# Designing a minibinder against bacterial single-stranded DNA-binding protein

Target, bacterial single-stranded DNA-binding protein: MAGVNKVILVGRLGRDPEMTYTPSGMAVCKFSIATSKKRKDGNEVTAWHRCTAFGKSGEIIGQYMSKGRELYVEGEIQYGQYEKDGITRYTTDIIVNQFTFIGGRGGGQDSSSQDDSYQNYDSGQGNSNYQNTPQQGPPPQHQMPPDDDIPF

Starting binder: HSLRPLSRKEMERIVEEFIREKPDRFRKLVDSFRESMRKARDDGEKRFEIKMILKYEVKYFLKEFVEEYYEVSDEDLEKMTRMLRDLIKRLAAQ

All structures and binding outcomes here are computed predictions, not measurements.

## Step 1: E49R+Y60F

In the binder's helix 3, E49 forms a salt bridge with target K30, and Y60 rests on target M26 and G55. The variant ranks worse than the parent, the best design so far, and is dropped. F60 keeps the same neighbours, but R49 only grazes K30. Putting a positive charge opposite lysine is the likelier cause.

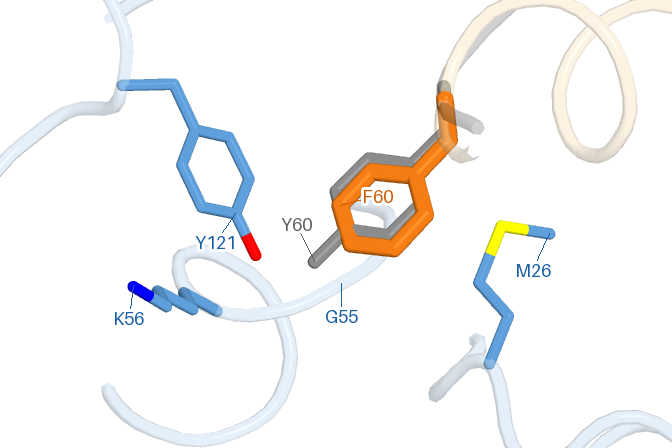
Y60F near target M26, G55 and K56, with the old side chain gray, the new one orange and target residues blue. Here and below, any dashes link polar atoms that lie close in one sampled model; the text counts only contacts that most of the models share.

## Step 2: K55N+Y56I

Binder K55 hydrogen-bonds to target Q78, while Y56 covers target F54 and I95 and bonds to E76 and Q78. Predicted affinity is much lower, so the parent stays. N55 meets target F152 instead, and I56 retains only F54. The shorter side chains probably cannot reach their polar partners on the strands.

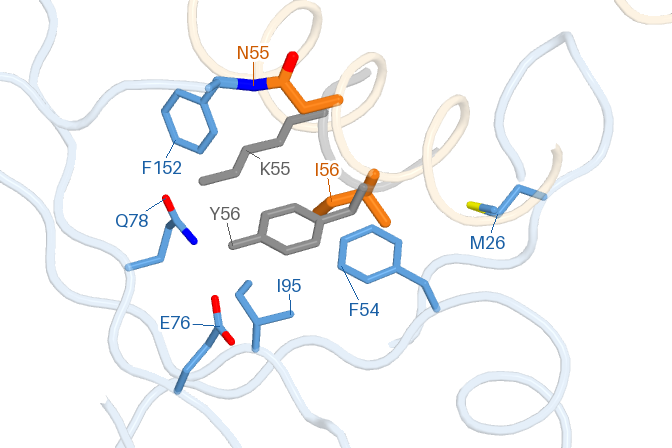
K55N+Y56I with target F54, E76, Q78, I95 and F152.

## Step 3: E16R+F48Y

E16, in binder helix 1, has no lasting contact; F48, in helix 3, lies on target G80. This pair ranks better and becomes the parent. The binder repositions, and R16 bonds to the backbone of D147 and I150 in the target's acidic tail, with binder E12, V15 and I19 also meeting the tail. Y48 adds target Y82 and a hydrogen bond to T91. Either replacement could explain the gain.

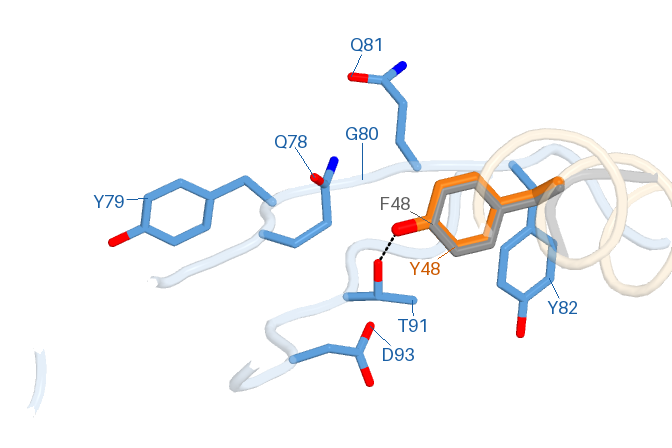
F48Y with target G80, Y82 and T91, the old binder superposed on the new pose.

## Step 4: L87F+R90K

In binder helix 4, L87 touches target I150 and F152, and R90 bonds to the backbone of target P151. The ranking holds level, and the parent is retained. F87 spreads onto target D149 and P151, while K90 loses contact; gain and loss may cancel.

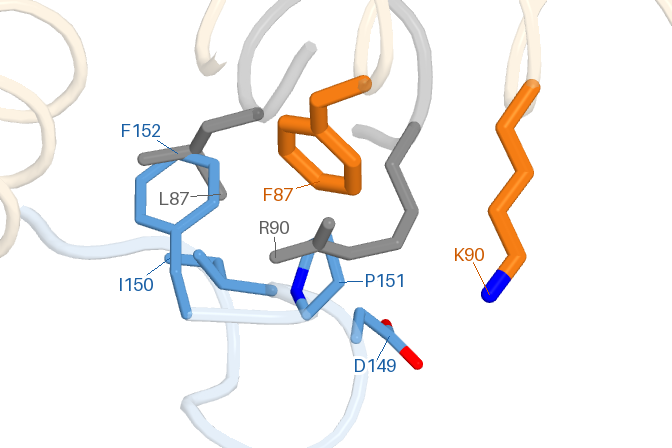
L87F+R90K beside target D149, I150, P151 and F152.

## Step 5: E21Q+E75D

Binder E21 and E75 only brush target Q135 and M1, respectively. The replacements are predicted to be tolerated, without displacing the parent. Q21 meets target P139 and H142, and D75 meets M1, but these probably flexible segments seem to offer little.

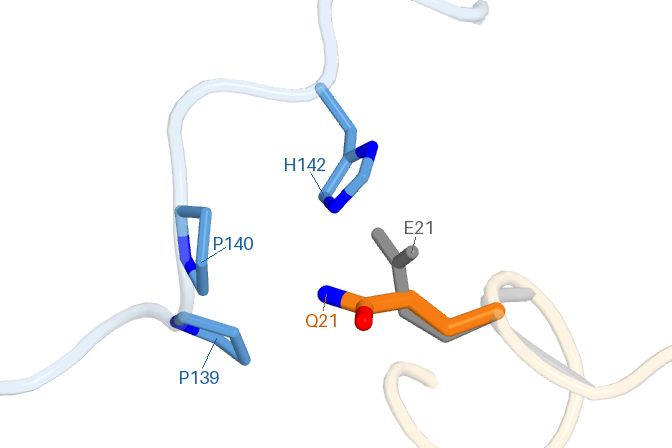
E21Q near target P139 and H142, with the old binder overlaid.

## Step 6: R16E+E64Q+E68K

Binder R16 engages target D147, D148, I150 and F152; E64 touches target G126, and E68 grazes S128. Predicted affinity is essentially unchanged, and the parent stays. None of the new residues holds a contact, and helix 1 lets go of the tail. That this costs so little points to Y48 as the likelier contributor in step 3.

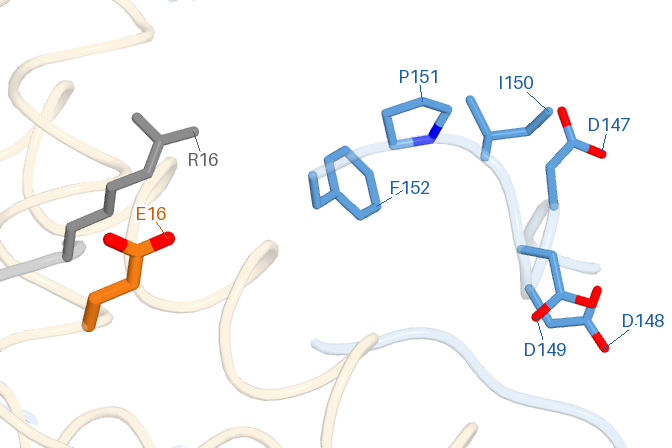
R16E beside the target tail from D147 to F152.

## Step 7: K28I+D76S

K28, in binder helix 2, touches target S24, while D76 has no stable partner. The result ranks better, and both replacements are carried forward. I28 covers target P23 as well as S24, and S76 remains unengaged. A branched hydrophobic side chain plausibly suits the proline ring, though its effect is not isolated.

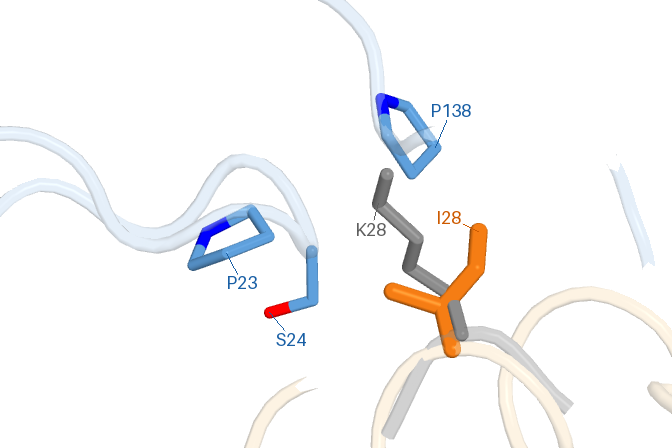
K28I with target P23, S24 and P138.

## Step 8: R27Q+D31S+F61I

Binder R27 lies against target Q141, H142 and M144, D31 skims H142, and F61 sits on target S24 and M26. The variant ranks alongside the parent and is set aside. Q27 finds target P139 and the Q143 backbone, S31 is free, and I61 scarcely reaches S24. New contacts may offset those lost.

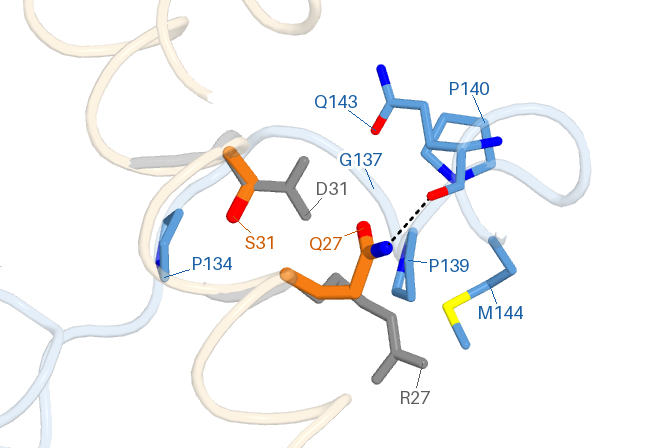
R27Q+D31S near target P139, Q143 and M144, with the old binder overlaid.

## Step 9: L3P+M52F

Binder L3 sits in a loop without target contact, and M52 touches target Q78 and D93. Predicted affinity stays about the same, so neither replacement is kept. P3 remains unengaged, while F52 additionally reaches target F54 and I95. Binder Y56 loses its bond to target E76, perhaps offsetting the added packing.

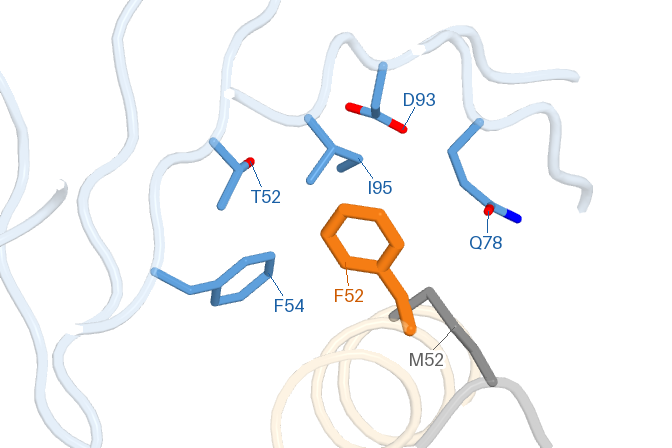
M52F among target F54, Q78, D93 and I95.

## Step 10: I28K+Y48F

Binder I28 covers target P23 and S24; Y48 lies on target G80 and Y82 and bonds to T91 and D93. Reverting both is predicted to be damaging, and the parent stands. K28 keeps only P23, while F48 preserves the packing but cannot form those hydrogen bonds. The isoleucine, the hydroxyl or both probably matter.

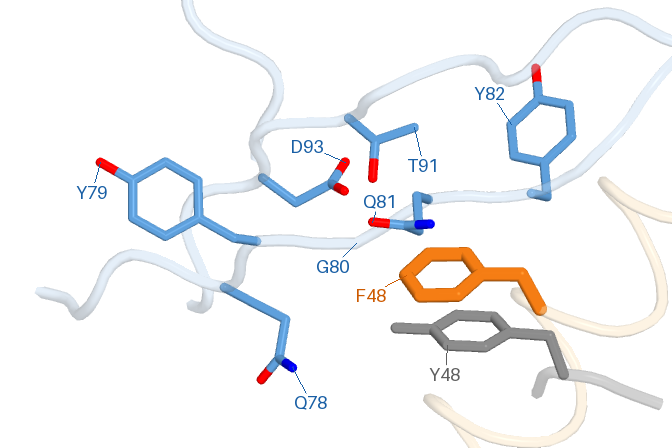
Y48F with target G80, Y82, T91 and D93.

## Step 11: E45F+I53A

Binder E45 leans on target Y82, and I53 lightly touches target T22, M26, V28 and F54. This variant ranks worse and is discarded. F45 gains no new partner, A53 only skims T22 and F54, and binder Y60 and F61 lose contacts as the binder moves. Isoleucine's bulk may help seat helix 3.

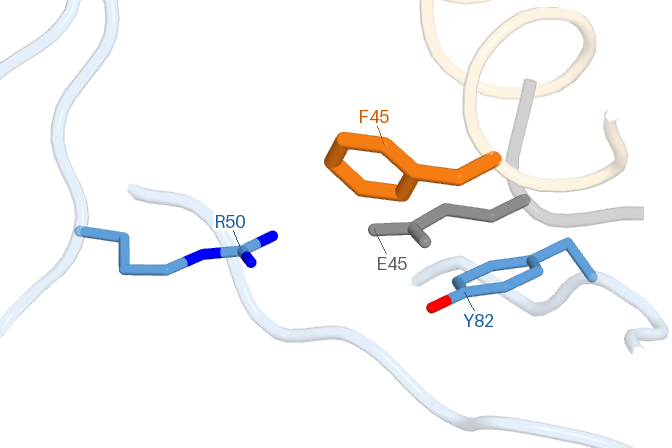
E45F near target R50 and Y82.

## Step 12: R16H+R20W

Binder R16 contacts target D148, I150 and F152, and R20 forms salt bridges with target D147 and D148. The ranking hardly moves, and the parent remains. Neither H16 nor W20 engages the target, again suggesting that helix 1's hold on the tail is dispensable.

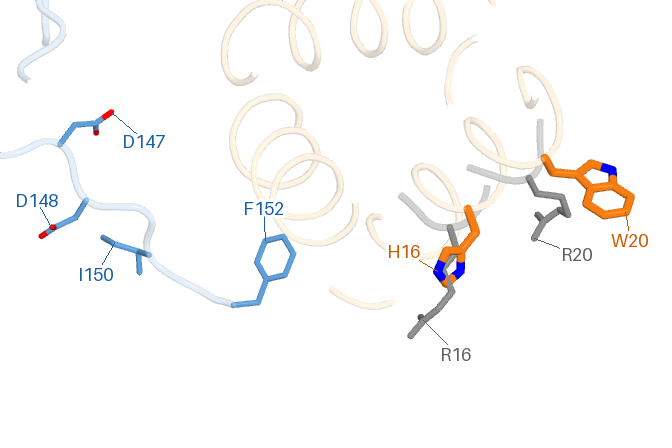
R16H+R20W with target D147, D148, I150 and F152.

## Step 13: E12P+D24N

Binder E12 touches target F152, whereas D24 has no persistent contact. Both replacements together are predicted to be tolerated but are not adopted. P12 and N24 have no partners, and binder V15 and R16 release F152, another sign that this grip contributes little.

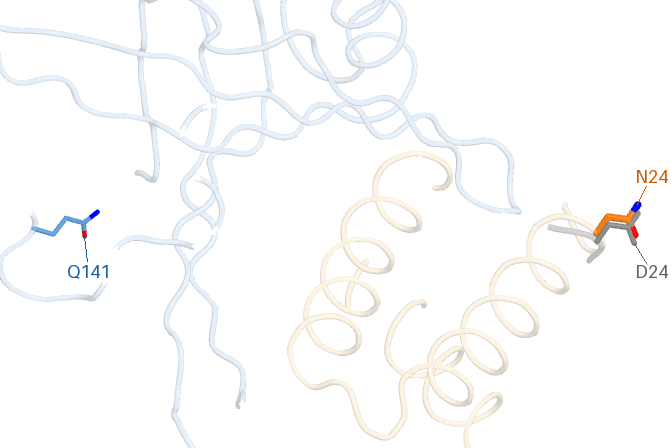
D24N near target Q141.

## Step 14: M52F+R85K

Binder M52 contacts target Q78 and D93, while R85 has no partner. Predicted affinity matches the parent's, and the parent is kept. F52 meets target Q78 and I95, and K85 stays free. As in step 9, binder E45 gains a salt bridge to target K84 while Y56 loses target E76, apparently an even trade.

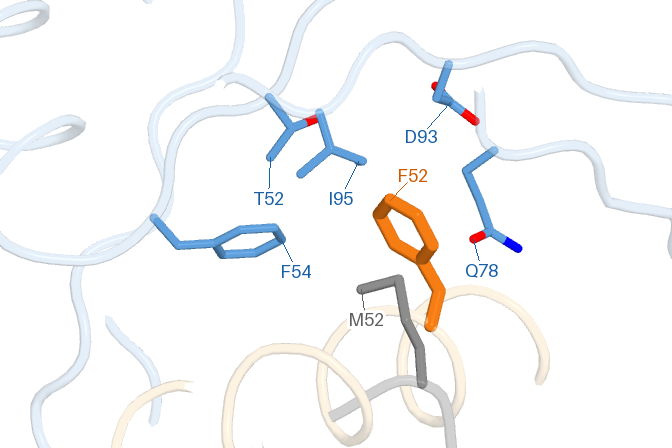
M52F with target F54, Q78, D93 and I95.

## Step 15: R25L+M52F+F61Y

Binder R25 grazes target S24, M52 touches target Q78 and D93, and F61 rests on target S24 and M26. Predicted affinity is higher, making this the new parent. L25 still only grazes S24, and F52 adds target F54 and I95. Y61 keeps its packing and bonds to the side chain and backbone of S24. Since M52F brought no gain in earlier pairings, this hydroxyl is a plausible cause, although the replacements may cooperate.

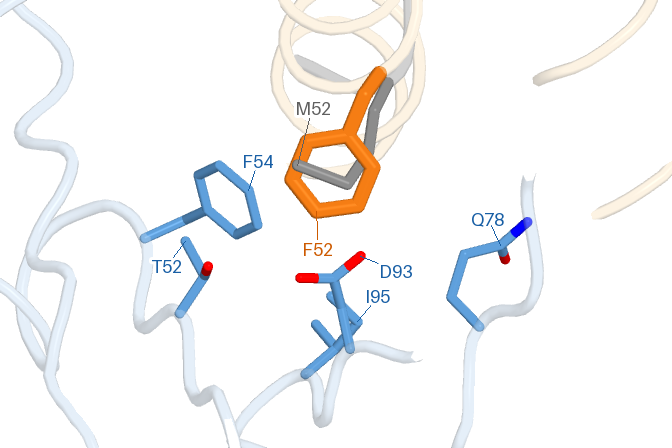
M52F in this combination, with target F54, Q78, D93 and I95.

## Step 16: Y48E+I53G

Binder Y48 lies on target G80 and Y82 and bonds to T91; I53 skims target T22, M26 and V28. The pair ranks far worse and is dropped. E48 touches G80 and Q81 but loses Y82 and T91, and G53 touches nothing. Losing the ring and placing flexible glycine in helix 3 could both hurt.

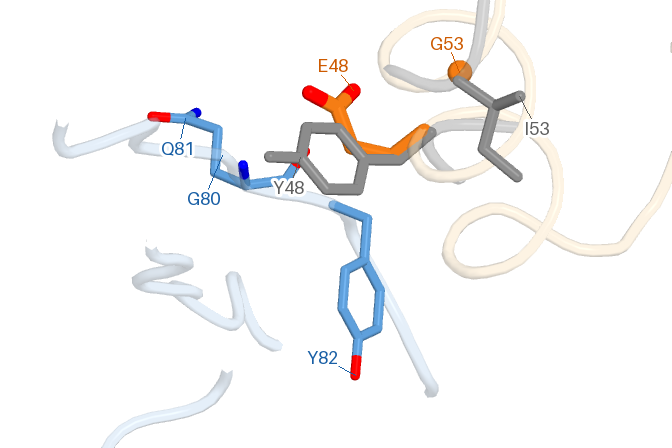
Y48E+I53G near target G80, Q81 and Y82, with the old binder overlaid.

## Step 17: G44I+E57T

Binder G44 just reaches target Y82 and E83, while E57 bonds to target T22 and S24 and touches M26. Predicted affinity is lower, leaving the parent in place. I44 meets target Y82 and K84, but T57 retains only M26. Threonine is probably too short to replace the carboxylate's hydrogen bonds.

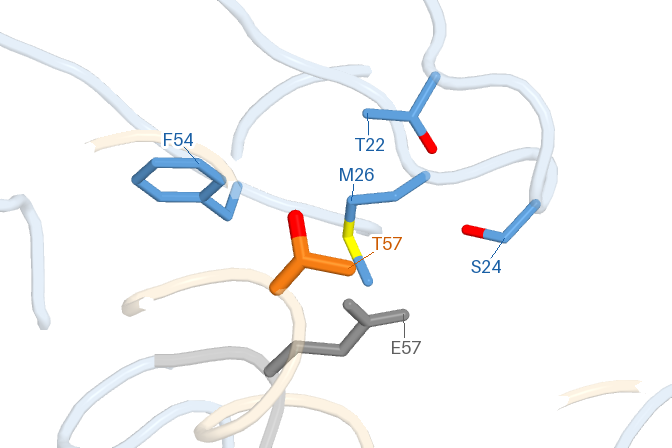
E57T with target T22, S24 and M26.

## Step 18: E57Y+R90M

Binder E57 bonds to target T22 and S24, and R90 to the backbone of target P151. The change is predicted to be severely damaging and is not kept. Y57 bonds to S24 and touches T22 and M26, but the T22 bond is gone. M90 disengages, and helix 1 releases target F152. Because tail contacts were expendable before, a bulky ring replacing glutamate is the stronger suspect.

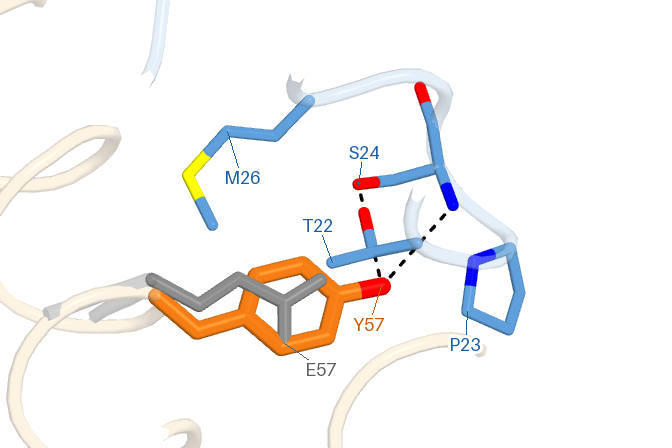
E57Y with target T22, S24 and M26, the old binder superposed on the new pose.

## The final design

The best design comes from step 15 and carries E16R+R25L+K28I+F48Y+M52F+F61Y+D76S. It ranks far better than the start, with a confidently predicted interface.

Final binder: HSLRPLSRKEMERIVREFIREKPDLFRILVDSFRESMRKARDDGEKRYEIKFILKYEVKYYLKEFVEEYYEVSDESLEKMTRMLRDLIKRLAAQ

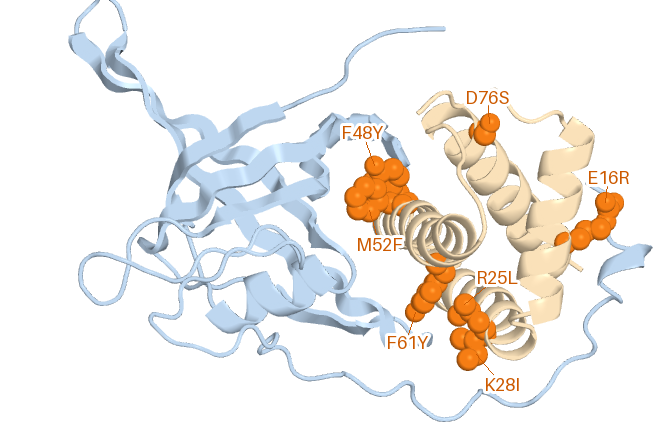
The final complex, with the target pale blue, the binder pale orange and side chains that differ from the start as orange spheres.

## What this target wants

The predictions favor an interface carried by binder helix 3 across the target's strands. That means tyrosine at 48 for target Y82 and T91, an acid at 49 opposite target K30, and lysine at 55 with tyrosine at 56 for target Q78, F54 and I95. Position 52 accepts methionine or phenylalanine, and 53 appears to need isoleucine's bulk. Around target T22 to M26, they favor glutamate at binder 57, isoleucine at 28 and probably tyrosine at 61.

These preferences are inferred from combined replacements. They argue against reversing the charge at 49, shortening 53, 55 or 56, removing the ring or hydroxyl at 48, and substituting threonine or tyrosine at 57. Extra contacts with the target's tail bring little predicted benefit.